Single-residue variants of a minibinder against a FeoA domain protein

The target is the FeoA domain protein from Fannyhessea vaginae.

Target sequence: MQQNKTVEIHGMSGDCMPLSFMREGSVCRVCAVRGNDDTKHHITSLGFVDGALVEIISKLSGSVIVRIKGTTFGIGSEIARRIYVH

Starting binder sequence: GKKDRVLIAIIDKKTKNIERIMLRIAKELGAFILLEPLPEELKKKYPGYLILKIIEFTTKEPVEEVAEKVKKILKEEGAKVLKIAPGEEEEQ

Predicted complex (target, then binder):
Amino acid sequence: MQQNKTVEIHGMSGDCMPLSFMREGSVCRVCAVRGNDDTKHHITSLGFVDGALVEIISKLSGSVIVRIKGTTFGIGSEIARRIYVH
Amino acid sequence: GKKDRVLIAIIDKKTKNIERIMLRIAKELGAFILLEPLPEELKKKYPGYLILKIIEFTTKEPVEEVAEKVKKILKEEGAKVLKIAPGEEEEQ
């Protein structure tokens, strides 16, 4: 896999990057959600599962508005850091 | 169980800055916020409203304090609020 276009991301196959890295208006797919706790399970139960399409609507600092399957989410920076997309 | 960690804000869907409101709440509370339509039964009584469902905020503050922070943001942004209350959302 070639792709480390955004910032020399070491070791990652497929150029997965934090959700907060994506530009407003882009569409991406969920790679993974970090962690192994109740918060991760909650996030994935809301539709943030591998391959899910995510539309980036707008951003403020590290917080983002996204849309998945017609549902719009506002995500704080701490949670957004756990969501990887490509 | 985790009902105390969910806050429901029902606001007028004509609120102009809903995205900024969601971003502010998410930033200040470290939260996940869902924008949802009202359930069909409530939609008949309150057409023109929608739900901001606020979850995964820090648990150290009582939900009442979180509600006051949300009320302040909504007021500052000029949103018309029907109700703010703890919700029933969550499984562990």

All structures and binding effects described here are computed predictions, and confirming them would take experiments.

The first variant changes I to T at position 33, in the binder's second strand, and predicted affinity is essentially unchanged. Neither version can be placed reliably on the target, so there are no contacts to compare. The starting design remains the parent sequence, the best so far, on which the next edit is made.

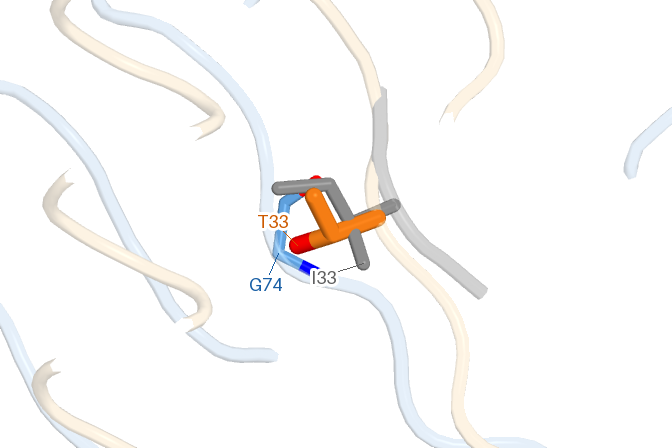
I to T at binder position 33, with the old side chain in gray, the new one in orange and target G74 in blue. These views use one predicted model apiece and draw its polar contacts as dashes; a bond that most other predictions lack is treated as absent in the text.

E to Y at position 90, in a binder loop, also leaves predicted affinity about level. Trading a carboxylate for an aromatic ring does not settle how the binder docks, and the edit is dropped.

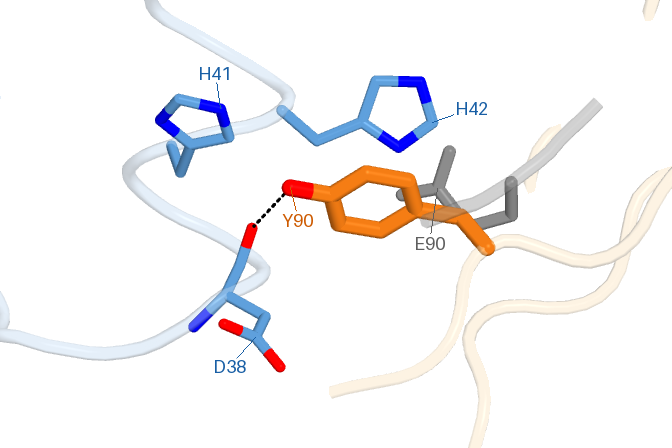
E to Y at position 90, with the old binder laid onto the new pose beside target D38, H41 and H42.

With F to Y at position 32, in the second strand, predicted affinity is lower. The added hydroxyl makes the ring more polar, but both complexes are too uncertain to tie the loss to a contact.

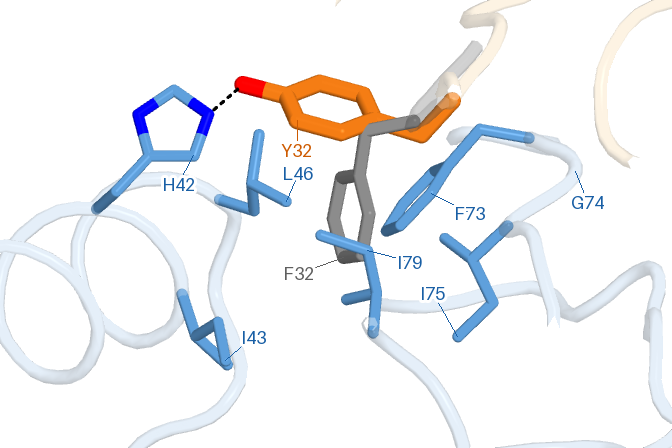
F to Y at position 32, with target H42, I43, L46, F73, G74, I75 and I79.

Changing I to S at position 55, in the third strand, lowers predicted affinity. Serine gives up most of isoleucine's nonpolar surface, though with the docking still unresolved, I cannot say where that matters.

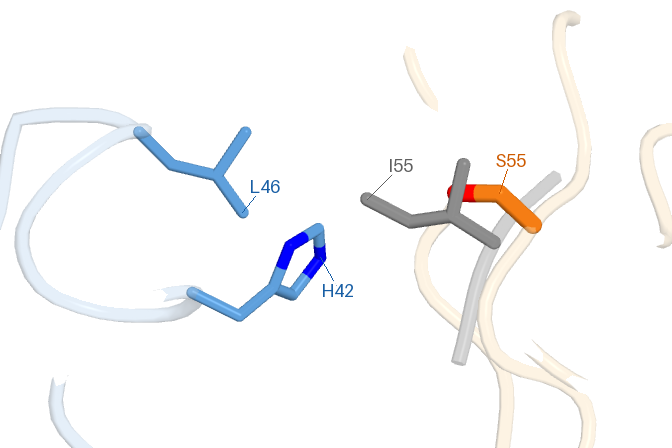
I to S at position 55, with target H42 and L46.

On changing L to V at position 34, in the second strand, predicted affinity rises sharply. The binder now takes a well-defined position, with V34 against target F73. Valine is shorter than leucine and branches at the beta carbon, which suits an extended backbone, so it plausibly steadies the strand and lets it approach the target more closely. This variant becomes the parent sequence.

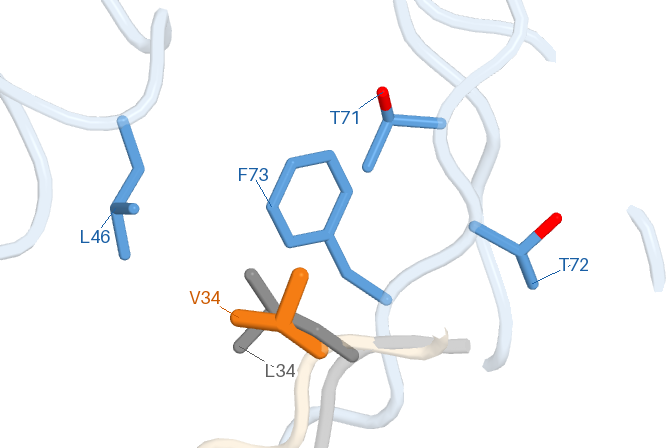
L to V at position 34, with target L46, T71, T72 and F73.

Next door, L to T at position 35 makes predicted affinity much lower. Binder L35 forms a backbone hydrogen bond with target T72 and also rests against it, whereas the threonine variant has no dependable placement. Threonine has the same backbone groups, which suggests that leucine's side chain helps hold the pairing together.

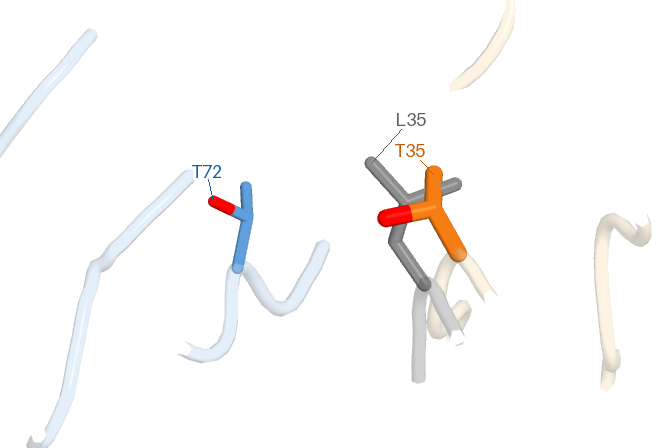
L to T at position 35, with target T72.

For F to W at position 32, predicted affinity falls steeply. In the parent sequence, F32 sits in a hydrophobic patch formed by target I43, L46, F48, F73, I75 and I79. With tryptophan the docking becomes uncertain, probably because the indole is too large to fit while the strand stays seated.

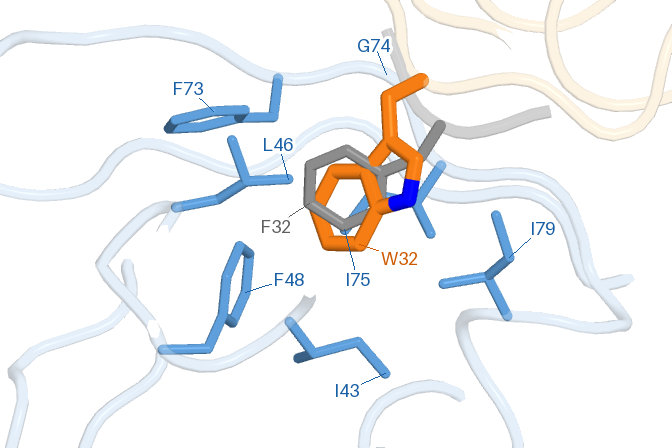
F to W at position 32, with target I43, L46, F48, F73, G74, I75 and I79.

A to T at position 26, in the first helix, gives a much lower predicted affinity. Alanine touches target I75, and threonine keeps that contact while reaching G74 and hydrogen bonding to S63. Elsewhere, however, binder F32 leaves target I43, binder I55 leaves target H42, and binder E56 loses its hydrogen bond to target T39. The larger side chain seems to act as a wedge, gaining local contacts at the expense of the wider fit.

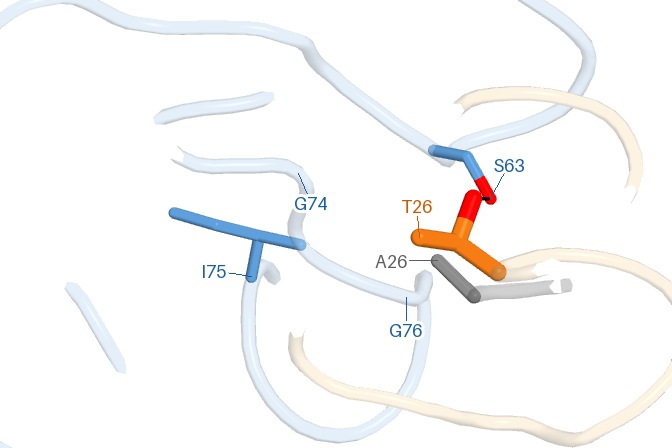
A to T at position 26, with target S63, G74, I75 and G76.

One helical turn back, M to W at position 22 causes a large fall in predicted affinity. The methionine lies against target I65, T72 and F73, and the tryptophan variant no longer docks convincingly. A slim, flexible chain can presumably follow this surface where a rigid double ring cannot.

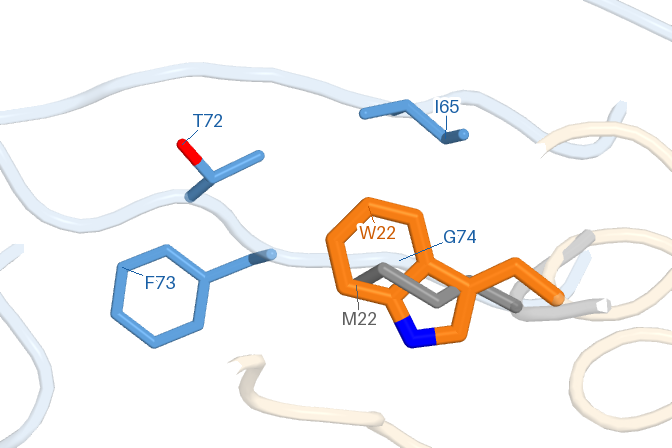
M to W at position 22, with target I65, T72, F73 and G74.

With E to D at position 56, in the third strand, predicted affinity is far lower. Glutamate lies against target T39 and H42 and hydrogen bonds to both. Aspartate keeps no consistent contact, and binder I55 also loses touch with target H42. Since the charge is the same, the likely problem is the reach lost with one methylene.

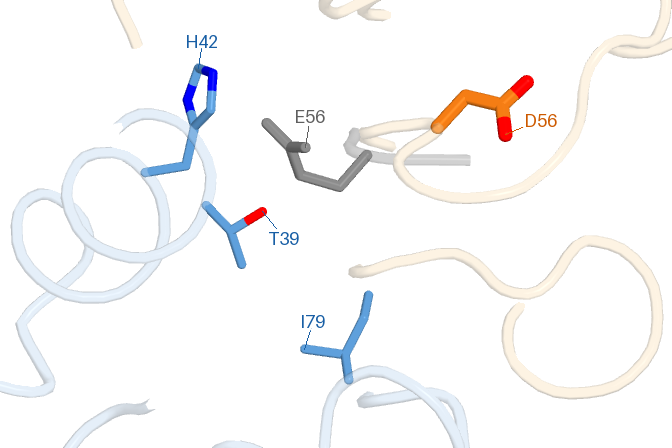
E to D at position 56, with target T39, H42 and I79.

Changing L to Y at position 23, in the first helix, lowers predicted affinity greatly. Leucine nestles among target L60, S63, V64 and I65, while tyrosine leaves the binding mode unresolved. This largely aliphatic surface appears poorly suited to a long ring with a polar tip.

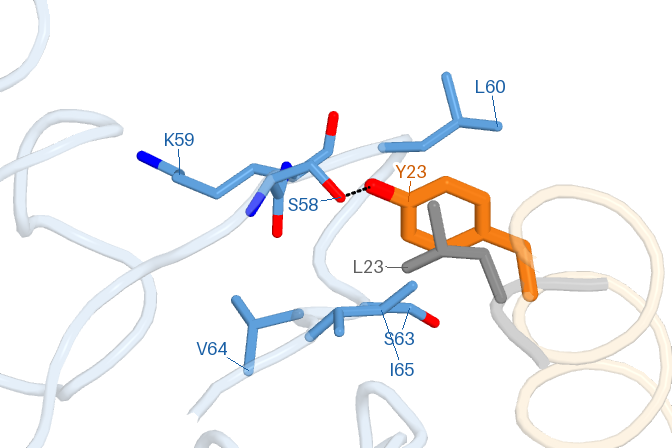
L to Y at position 23, with target S58, K59, L60, S63, V64 and I65.

After L to F at position 35, predicted affinity falls a long way. Leucine's packing and backbone bond with target T72 give way to an ill-defined complex. Phenylalanine is also hydrophobic, so side-chain shape seems to matter here as well.

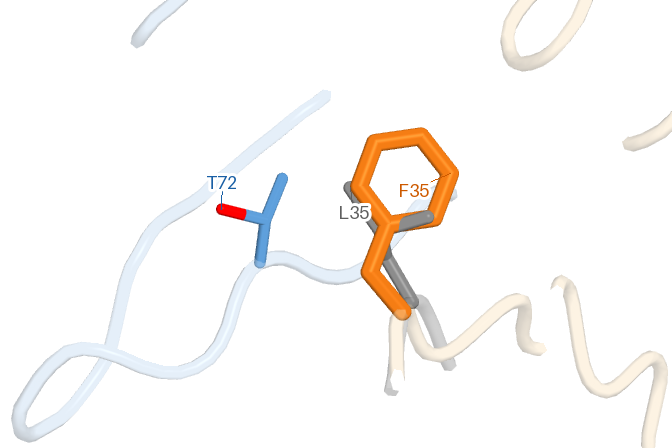
L to F at position 35, with target T72.

With F to I at position 32, predicted affinity is higher. Isoleucine retains target L46 and I79 but gives up I43, F48, F73 and I75, while binder I55 gains a contact with target L46. My reading is that a compact, strand-favoring side chain lets the neighboring sheet settle better, even though it touches less of the target itself. The edit joins V34 in the parent sequence.

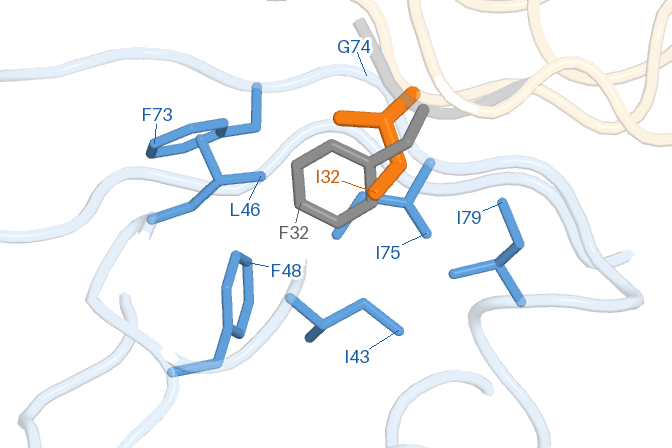
F to I at position 32, with target I43, L46, F48, F73, G74, I75 and I79.

L to T at position 35 is repeated on this new background, and predicted affinity is again much lower. This time the complex can be read: threonine only grazes target T72, and leucine's backbone hydrogen bond is gone. A new hydrogen bond from binder D4 to target H42 does not compensate. This supports the idea that leucine's packing secures the strand pairing.

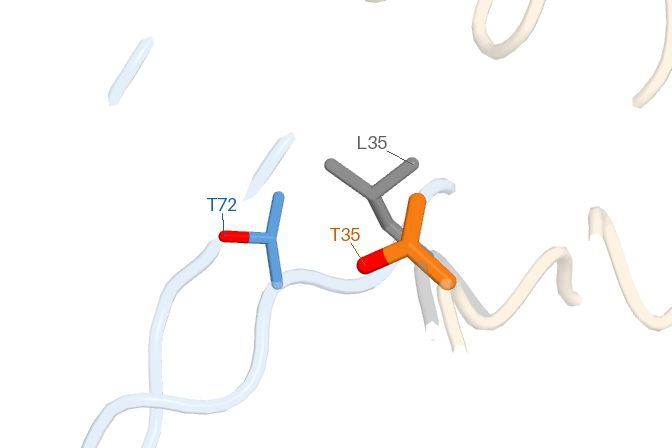
L to T at position 35 in the binder carrying I32, with target T72.

I to K at position 32 brings a steep fall in predicted affinity. Isoleucine sits against target L46 and I79, but the lysine variant finds no reliable seat. Burying a charged amine among those nonpolar side chains would probably cost too much in lost hydration.

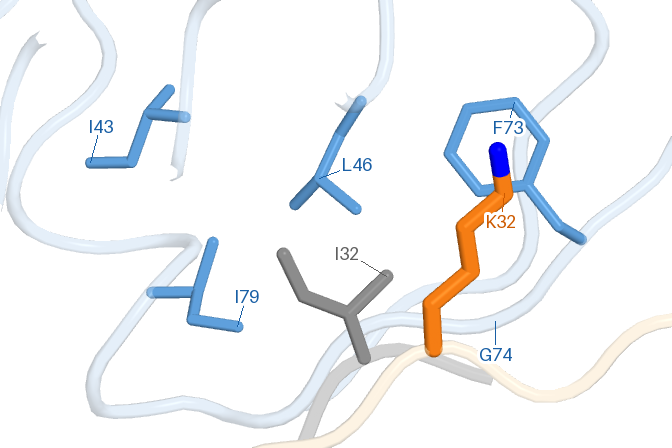
I to K at position 32, with target I43, L46, F73, G74 and I79.

For L to V at position 23, predicted affinity is far lower. Leucine here spans target K59, L60, S63, V64 and I65, whereas valine reaches only L60 and I65 and is generally less comfortable in a helix. Taken with the tyrosine result, this suggests a site closely matched to leucine's size.

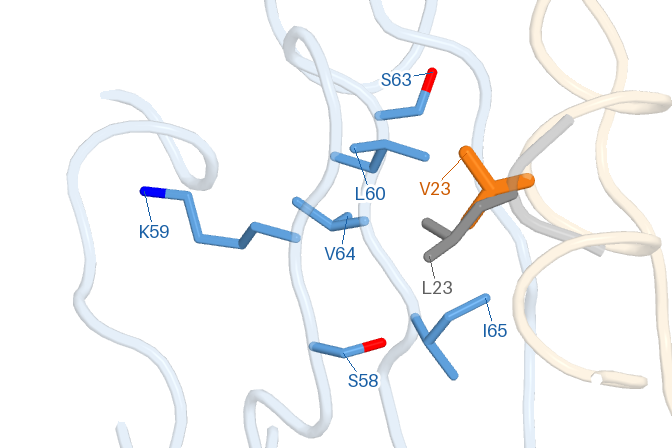
L to V at position 23, with target S58, K59, L60, S63, V64 and I65.

On changing D to I at position 4, in a loop near the binder's N terminus, predicted affinity rises. Aspartate has no persistent partner in the parent sequence, while isoleucine leans against target H42, probably offering the ring a useful nonpolar surface. Farther away, binder E19 gains a hydrogen bond to target S58 and binder L23 loses contact with target K59, so a small overall shift may contribute. The parent sequence now carries I4, I32 and V34.

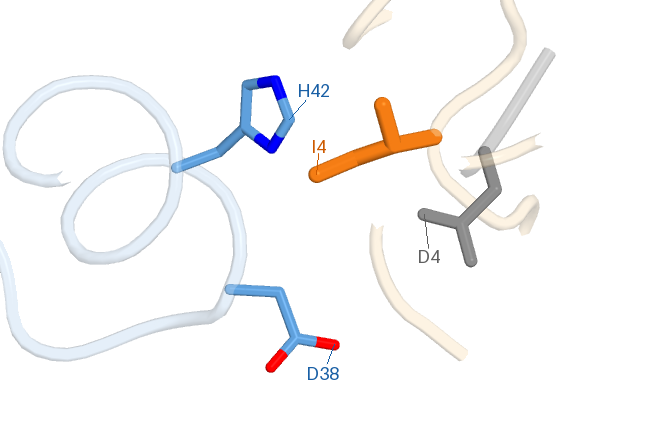
D to I at position 4, with target D38 and H42.

I to H at position 32 lowers predicted affinity sharply. Once the isoleucine against target L46 and I79 is replaced, the binder's placement becomes doubtful. Histidine is smaller than the phenylalanine that docked here earlier, so polarity is a likelier cause than bulk.

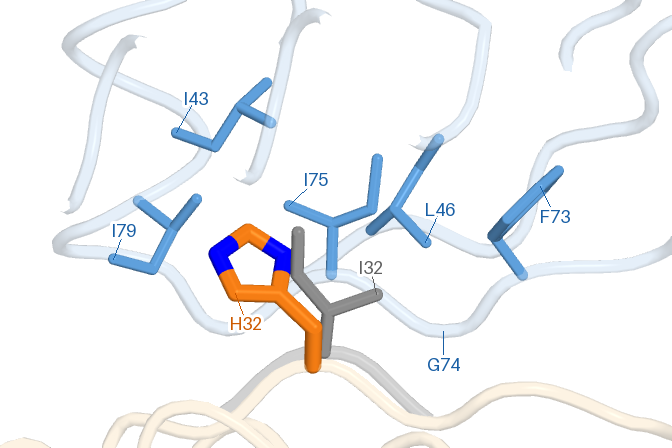
I to H at position 32, with the variant laid onto the earlier design's pose beside target I43, L46, F73, G74, I75 and I79.

With E to K at position 90, predicted affinity hardly moves. Glutamate hydrogen bonds to target H42 and lysine makes no lasting contact, so this loop interaction appears to contribute little. The edit is not kept.

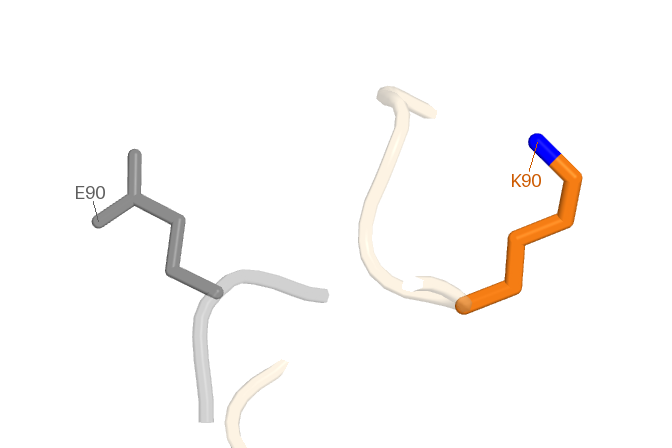
E to K at position 90, with the old binder laid onto the new pose and no target residue near enough to draw.

The best design overall combines L to V at position 34, F to I at position 32 and D to I at position 4. Its modelled interface is well defined, and its predicted affinity is far higher than that of the starting design.

Final binder sequence: GKKIRVLIAIIDKKTKNIERIMLRIAKELGAIIVLEPLPEELKKKYPGYLILKIIEFTTKEPVEEVAEKVKKILKEEGAKVLKIAPGEEEEQ

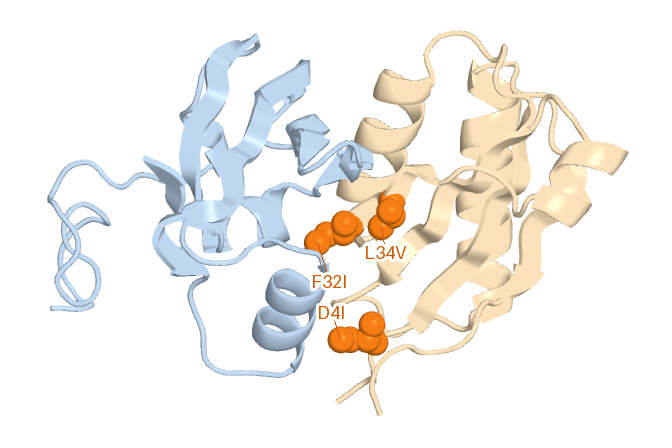
The whole final complex, with the target in pale blue, the binder in pale orange and side chains that differ from the start as orange spheres.

For this target, the predictions favor a binder strand paired along an exposed backbone edge, with binder A31, I33 and L35 hydrogen bonding to target G76, G74 and T72, respectively. The strand does best with aliphatic side chains of particular sizes: isoleucine at 32 against target L46 and I79, valine at 34 against target F73, and leucine at 35 against target T72. On the adjoining helix, the favored residues are a flexible methionine at 22 over target I65, T72 and F73, leucine at 23 between target L60 and I65, and a small alanine at 26 facing target I75.

Around target H42, the models favor nonpolar cover from binder I4, I55 and F57. Glutamate is preferred to aspartate at binder position 56, although its contacts do not persist in the final complex, and position 90 tolerates either charge. The changes to avoid, by these predictions, are bulky rings at binder positions 22, 23 and 35, oversized or polar residues at 32, and shorter side chains at 23, 35 and 55. Added contacts alone are a poor guide: threonine at 26 gains some and predicted affinity falls sharply, while isoleucine at 32 gives some up and predicted affinity rises.